The starting design is an 85-residue minibinder that lays its first helix across a largely hydrophobic patch of its target, with the second helix touching down alongside. That target is a DUF1851 domain-containing protein from Pseudomonadota. All structures and binding effects here are predicted by a model, not measured in experiments.

Target sequence: MSTVDEINQSWGWVGLTAVEVLGENDFGNLIIRDEDGRYWRLCPQELRCEPVAGDQDEFDKLSYNQQFLHGWYMTELVTLAREKLGPLASGRKYCMTVPGVLGGEYGEDNLATAPLLDLIRFSGEGAQQFLGLD

Starting design: MSERERRRRRTRKFLDLMVRLLEAHEGIFLGAPLSPGEVREIERTVDGFFERLQDALDAVDSPEEGPRRRREREERIRELRAARR

Predicted complex (target, then binder):
Amino acid sequence: MSTVDEINQSWGWVGLTAVEVLGENDFGNLIIRDEDGRYWRLCPQELRCEPVAGDQDEFDKLSYNQQFLHGWYMTELVTLAREKLGPLASGRKYCMTVPGVLGGEYGEDNLATAPLLDLIRFSGEGAQQFLGLD
Amino acid sequence: MSERERRRRRTRKFLDLMVRLLEAHEGIFLGAPLSPGEVREIERTVDGFFERLQDALDAVDSPEEGPRRRREREERIRELRAARR
Repeated sequence: MSTVDEINQSWGWVGLTAVEVLGENDFGNLIIRDEDGRYWRLCPQELRCEPVAGDQDEFDKLSYNQQFLHGWYMTELVTLAREKLGPLASGRKYCMTVPGVLGGEYGEDNLATAPLLDLIRFSGEGAQQFLGLD
Repeated sequence: MSERERRRRRTRKFLDLMVRLLEAHEGIFLGAPLSPGEVREIERTVDGFFERLQDALDAVDSPEEGPRRRREREERIRELRAARR
């Protein structure tokens, strides 16, 4: 199953029809372009997938924004994860052992790796279930 | 049903979902080629949060059903871990 297929299967309920993944960071965050030309960020550790730009011009401006780039690269947390766990194997990403939404804290005692496809699936299914609560 | 009872019911549903998601998230690690020590570390981390959720559920469960539900959740995570090994 491709990354685009998994995004559509697990996150389509937010109104996203993904056509292309434009970028991945080391924590499995994705920049996704949809069929309507909108740009989304998927954030597995926060169980969130939200629009970040409405068209290419907006995304181009965002991609040069230093605050956005700093939040995207997550350099401090990636450095800690790489020191504890070593480099990533193919198809895997760093992640939190217990996600923040479930009470997990950032830090070296709450870091692991997992397959990117599993992070996409879990986060989408989980986020959908929380939305169903009153 | 009183407003207090509605709030307790919502809280219990939310905490039950958190337990279910914690169990499912643990499973994404244990399908990989990990050493037994790495598996134990993941399970220890998850257990810490699982026990916090169990304690919170005890506070909103009835005295009649709480102990049984706690044992059922404990049995479920043991069964999930055994099935993944």

Along binder helix 1, Phe14, Leu17, Met18 and Leu21 gather around target Phe130. Further on, His25 hydrogen-bonds to the backbone of target Thr97, and Phe29 rests on the neighbouring strands. Helix 2 contributes Thr45 and Phe49. Each round mutates the parent sequence, meaning the best design so far, and is judged against it.

What happens with His25Phe/Thr45Ile, one mutation in each of these helices? The variant scores far below the parent sequence. Both original residues touch target Thr97, and both replacements are nonpolar, so the histidine's hydrogen bond cannot survive. The model finds no reliable placement for this binder, and the pair alone cannot show which mutation is responsible.

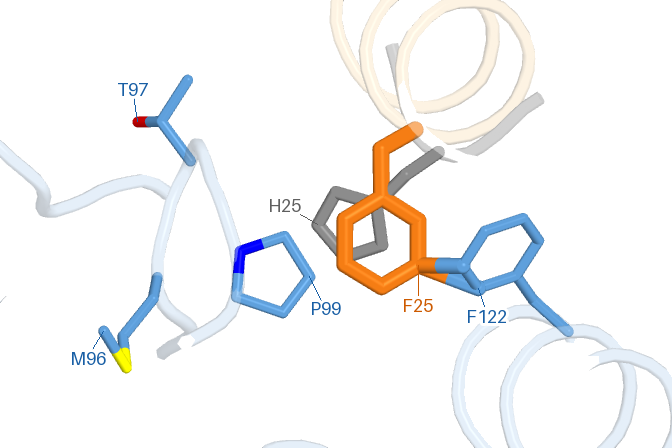
His25Phe, with the old side chain in gray, the new one in orange, and target Met96, Thr97, Pro99 and Phe122 in blue. These views use one predicted model apiece and draw its polar contacts as dashes; the text goes by what most predictions agree on, which may be fewer bonds.

How does Ala32Leu/Phe49Met fare? Predicted binding is much weaker. Binder Ala32 sits in a loop and only grazes target Arg92, while Phe49 lies against target Val98, Gly103 and Gly104. The mutations add bulk to the loop and exchange a flat ring for a flexible chain, but the resulting complex is too uncertain to reveal new contacts.

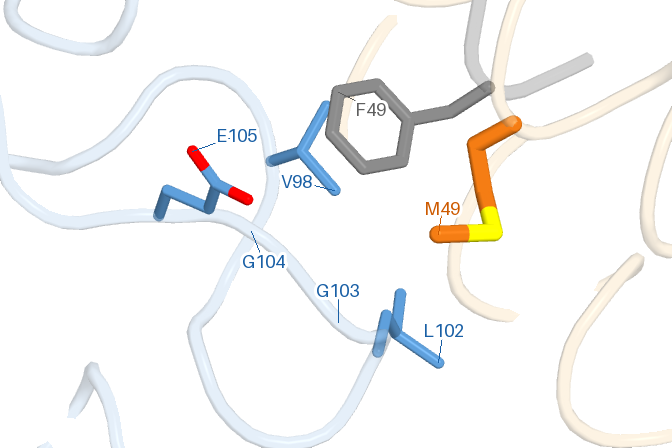
Phe49Met beside target Val98 and the stretch from Leu102 to Glu105.

What about Arg10His/Leu17Met, both in helix 1? This pair underperforms badly in silico. In the parent sequence, Arg10 leans on target Asp134, and Leu17 fits against target Gln129, Phe130 and Leu133. Losing a positive charge or reshaping a hydrophobic contact could each be costly, and no dependable structure emerges to distinguish them.

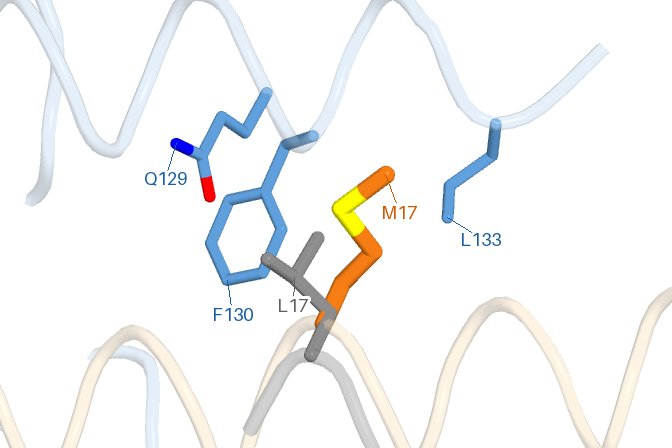
Leu17Met with target Gln129, Phe130 and Leu133.

Does Ala24Glu, further along the same helix, make a difference? By the model, it leaves the binder far less likely to bind. The small alanine sits against target Phe122, where glutamate brings both length and charge. With no trustworthy position for the variant, the contacts do not establish why it suffers in this background.

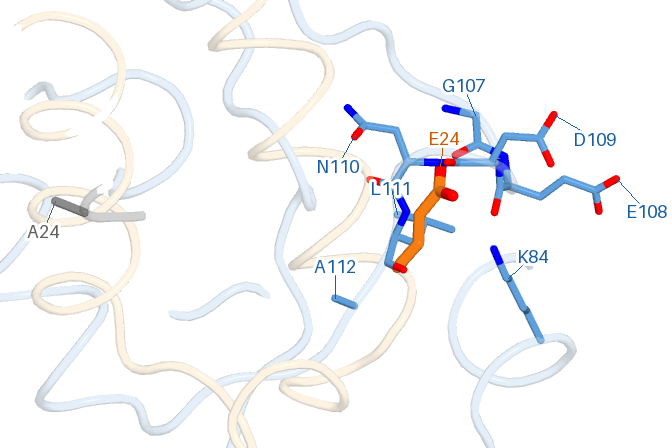
Ala24Glu, with the variant laid onto the earlier design's pose and target Lys84 and Gly107 through Ala112 drawn.

What does Ala32Met do in the binder's loop? It scores far below the parent sequence. Alanine hardly reaches target Arg92, so there is little direct contact to lose, yet the model can no longer dock the binder convincingly. Both larger residues tried here appear in poor variants, which suggests that the loop prefers a small side chain.

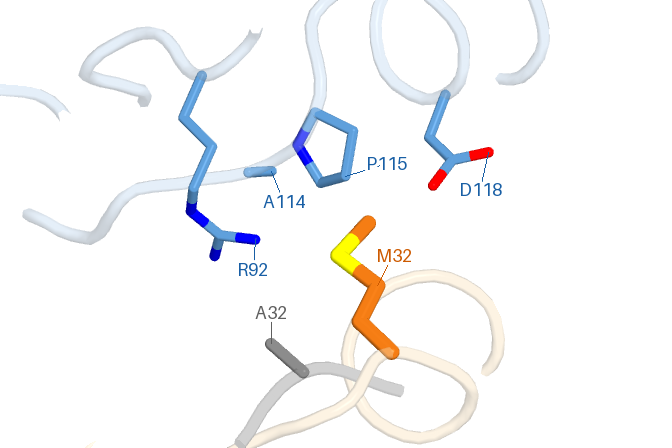
Ala32Met near target Arg92, Ala114, Pro115 and Asp118.

How does helix 2 respond to Phe49Ile? Predicted binding weakens sharply. The phenylalanine ring lies along target Val98, Gly103 and Gly104, whereas isoleucine branches close to its own backbone. That shape may fit poorly here, although the variant's placement is too doubtful to confirm it.

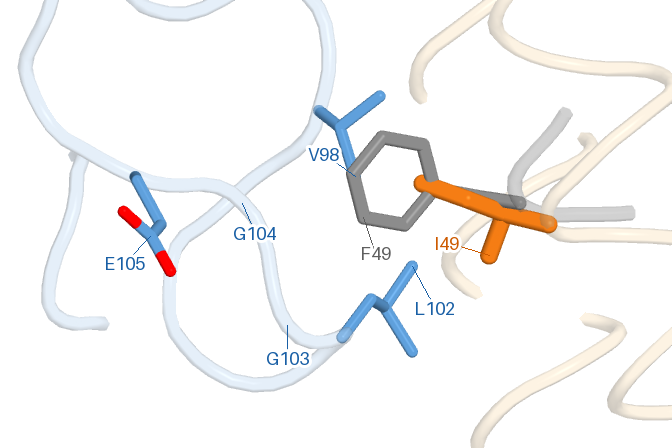
Phe49Ile alongside target Val98, Leu102, Gly103, Gly104 and Glu105.

What does His25Phe do by itself? It underperforms by a wide margin in silico, so the Thr45Ile of the first round is not needed for a large loss. Histidine contacts target Pro99 and Phe122 while bonding to the Thr97 backbone. Phenylalanine offers a ring without that hydrogen bond, a plausible reason why the model cannot settle on a complex.

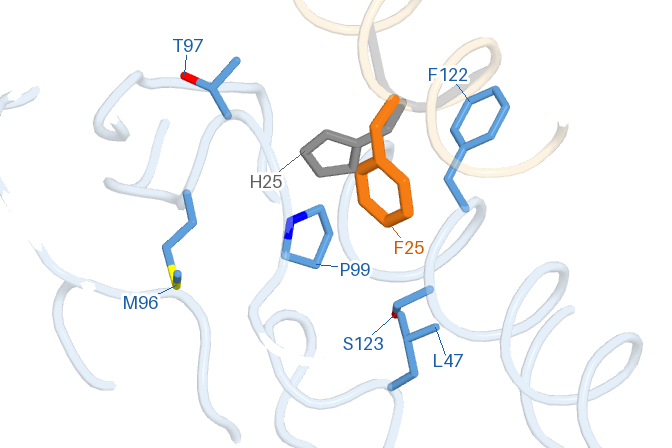
His25Phe among target residues including Thr97, Pro99, Phe122 and Ser123.

What follows from reversing a charge with Arg10Glu? The binder becomes much less likely to bind, by the model. Arginine lies against target Asp134, while glutamate makes only glancing contact. An acidic neighbour should suit a positive side chain better than a negative one, so less favorable electrostatics is a reasonable inference.

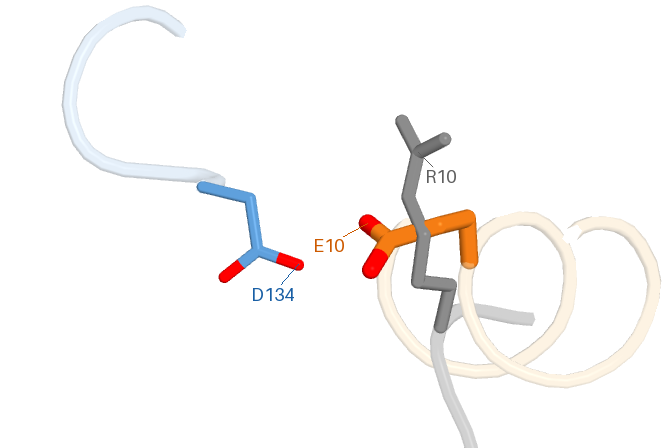
Arg10Glu next to target Asp134.

And Phe14Arg, one helical turn along? It scores far above the parent sequence and takes its place. Arginine contacts target Phe130 and Leu133, just as phenylalanine does. Elsewhere, binder Ile28 gains contact with target Phe122, and His25 loses its packing against target Thr97 while keeping the hydrogen bond. Arginine's long stem may cover the hydrophobic surface while its charged tip stays solvated, but these modest contact changes do not explain so large a gain.

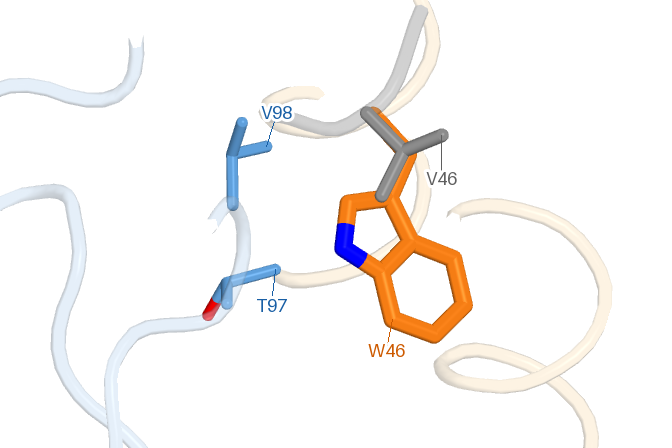
Val46Trp near target Thr97 and Val98.

The round just described follows one more made on the starting design: how does Val46Trp, in helix 2, compare with that earlier parent sequence? Its predicted binding is far weaker, and it is not carried forward. Valine only brushes target Thr97 and Val98. Tryptophan may crowd the interface or the binder's own helices, though no credible complex is available to show this.

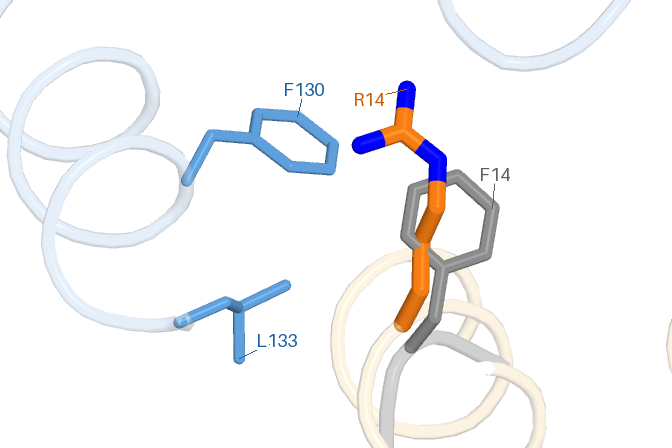
Phe14Arg with target Phe130 and Leu133.

With Arg14 in the parent sequence, what does Leu17Val/Ile42Val bring? Predicted binding is much weaker. Binder Leu17 reaches target Gln129, Phe130 and Leu133, but the shorter valine keeps only Leu133, and binder Leu21 and His25 both lose target Phe122. Position 42, in helix 2, skims target Thr97 either way. The contacts point toward position 17, although the mutations are not tested separately.

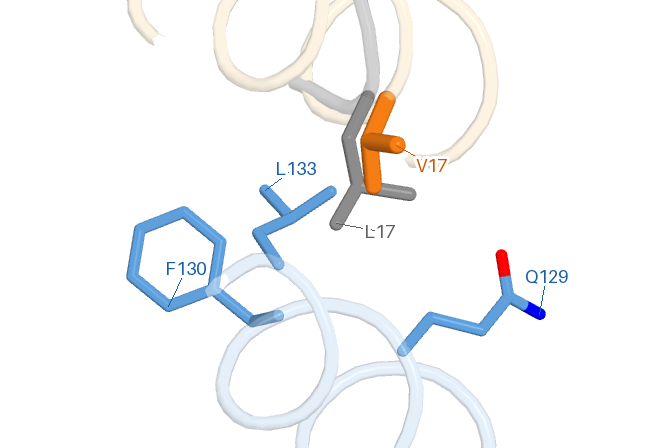
Leu17Val facing target Gln129, Phe130 and Leu133.

What is the effect of adding a hydroxyl with Phe49Tyr? The variant scores far below the parent sequence. Tyrosine keeps the contacts with target Val98, Gly103 and Gly104 and adds a hydrogen bond to the Glu105 backbone, while binder Arg10 gains contact with target Asp134. None of this accounts for the loss. An extra hydrogen bond in a structure does not guarantee a better design.

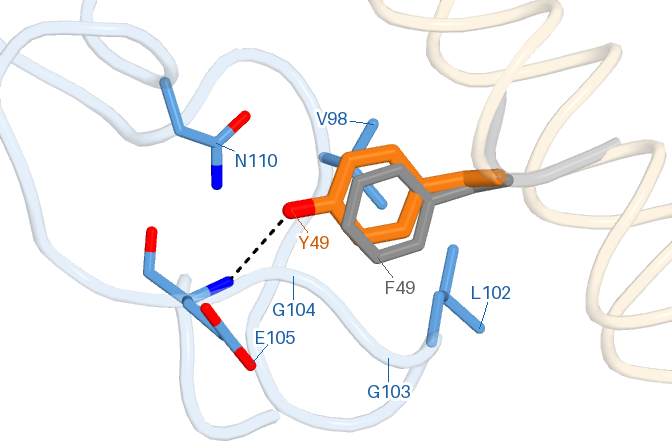
Phe49Tyr with target residues including Val98, Gly103, Gly104 and Glu105.

Does it matter if a helix 1 leucine becomes its isomer, as in Leu21Ile? It does: the variant underperforms heavily in silico. Leucine spans target Leu102, Phe122, Gly126 and Phe130, and isoleucine retains all but Phe122. Moving the branch toward the backbone seems to cost the reach needed to bridge this hydrophobic patch.

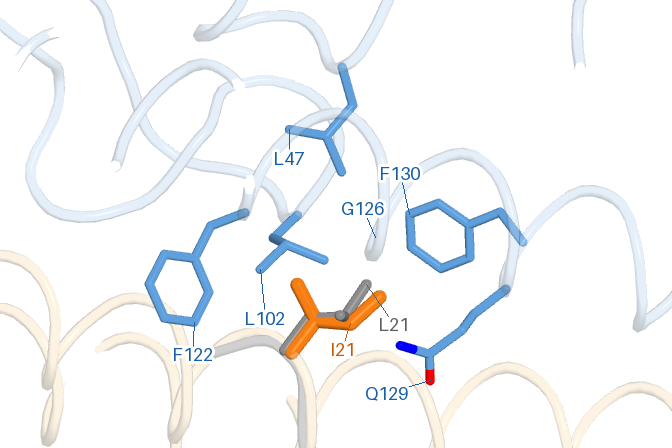
Leu21Ile amid target residues including Leu102, Phe122, Gly126 and Phe130.

How does Ala24Glu/Phe49Ala turn out? Predicted binding is stronger, and both mutations join the parent sequence. Glu24 keeps alanine's contact with target Phe122, though it lies near the like charge of target Glu125. Ala49 retains target Val98 and gives up the glycines, while binder Arg52 gains a hydrogen bond to the backbone of target Gly103.

Removing the ring may let Arg52 approach that loop, but neither mutation can take the credit alone. Since Ala24Glu fares so poorly in the starting design, its effect may depend on the surrounding sequence.

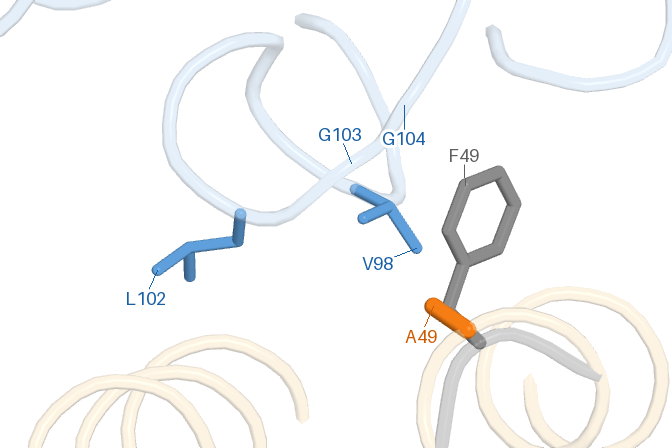
Phe49Ala beside target Val98, Leu102, Gly103 and Gly104.

What happens when helix 2 takes Arg52Gln? The variant scores about level with the parent sequence, which keeps its arginine. Glutamine loses the hydrogen bond to target Gly103 and scarcely touches that residue. The bond therefore appears dispensable, which weakens it as an explanation for the previous round.

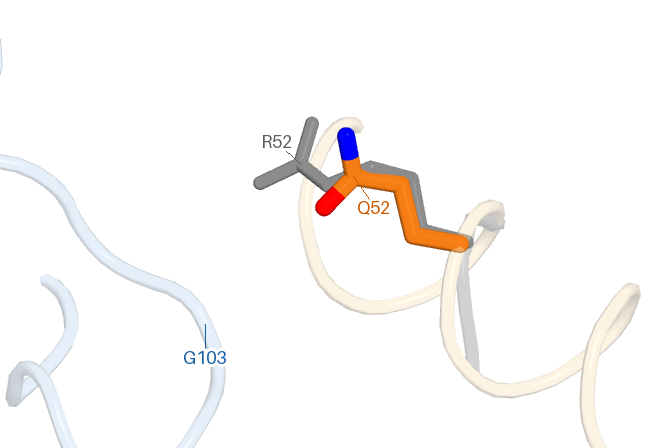
Arg52Gln near target Gly103.

How does Arg14Ile compare? The model finds it far less likely to bind. Isoleucine holds on to target Leu133 but loses Phe130. Binder Arg20 gains a hydrogen bond to target Gln129, and Glu24 is no longer close to target Glu125, yet these changes do not compensate. Reach may matter at position 14, though it cannot be everything, because phenylalanine also reaches Phe130.

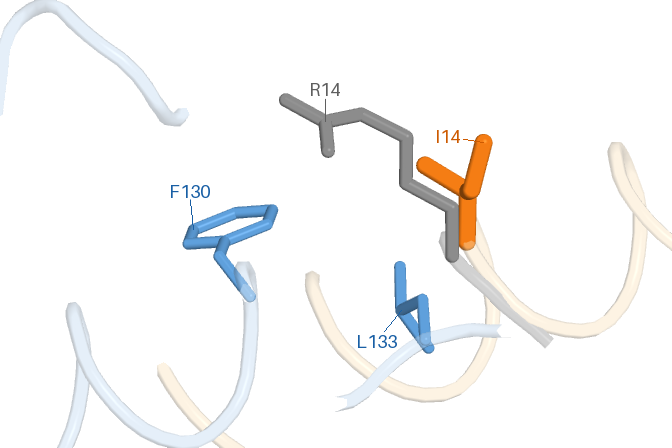
Arg14Ile against target Phe130 and Leu133.

What does Phe29Ile do at the end of helix 1? It outperforms the parent sequence in silico and is carried forward. Isoleucine keeps contact with target Cys95, Thr97 and Ala112 while letting go of Thr113 and Ala114. A compact hydrophobic side chain may sit more comfortably on these strands, although the contacts alone do not explain the gain.

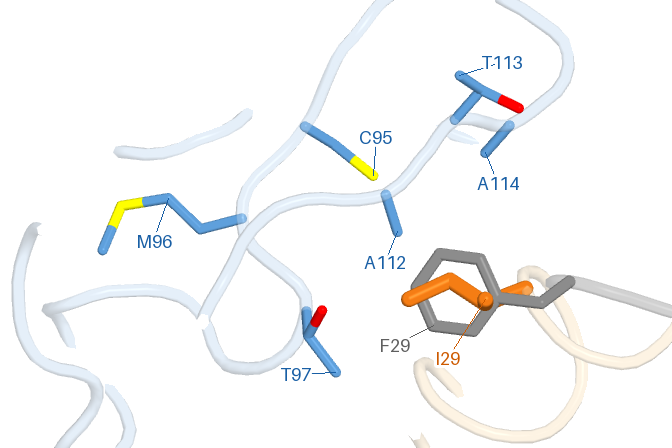
Phe29Ile with target Cys95 through Thr97 and Ala112 through Ala114.

The best design of the series is Phe14Arg/Ala24Glu/Phe29Ile/Phe49Ala. It scores far above the starting design, and the model is confident in its interface.

Final design: MSERERRRRRTRKRLDLMVRLLEEHEGIILGAPLSPGEVREIERTVDGAFERLQDALDAVDSPEEGPRRRREREERIRELRAARR

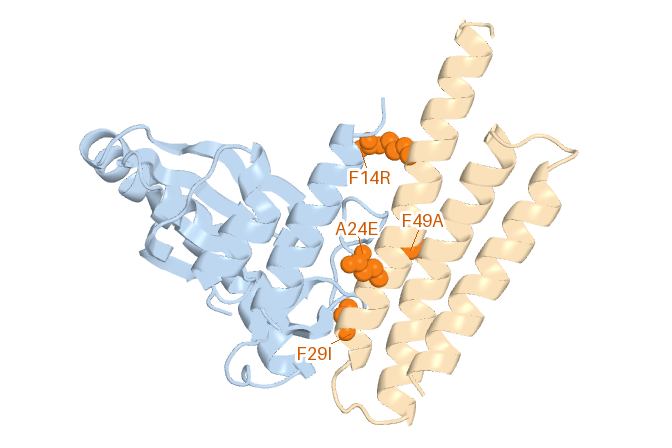
The whole final complex, with the target in pale blue, the binder in pale orange and the side chains that differ from the start as orange spheres.

For this target, the predictions favor a helix that covers the hydrophobic surface around target Leu102, Phe122, Phe130 and Leu133. Binder Leu17, Met18, Leu21, Leu22 and Ile28 supply that cover, with the clearest evidence for leucine at position 21. Arginine is preferred at position 14 over phenylalanine or isoleucine. Histidine at 25 offers a hydrogen bond to the target Thr97 backbone, and isoleucine at 29 suits the adjoining strands.

On helix 2, the best design has a small Ala49 against target Val98, favored in combination with Glu24 on helix 1. Binder Glu41 forms a salt bridge with target Lys84 while lying near the like charge of Asp109, and binder Thr45 bonds to the Asp109 backbone, though neither position is tested alone. Position 52 accepts arginine or glutamine.

The predictions argue against an acid at binder position 10, phenylalanine at 25, added bulk at 32 or 46, isoleucine at 21, isoleucine or tyrosine at 49, and probably a shorter side chain at 17. They favor matching each side chain's shape and polarity to its site over simply adding hydrophobic bulk or contacts.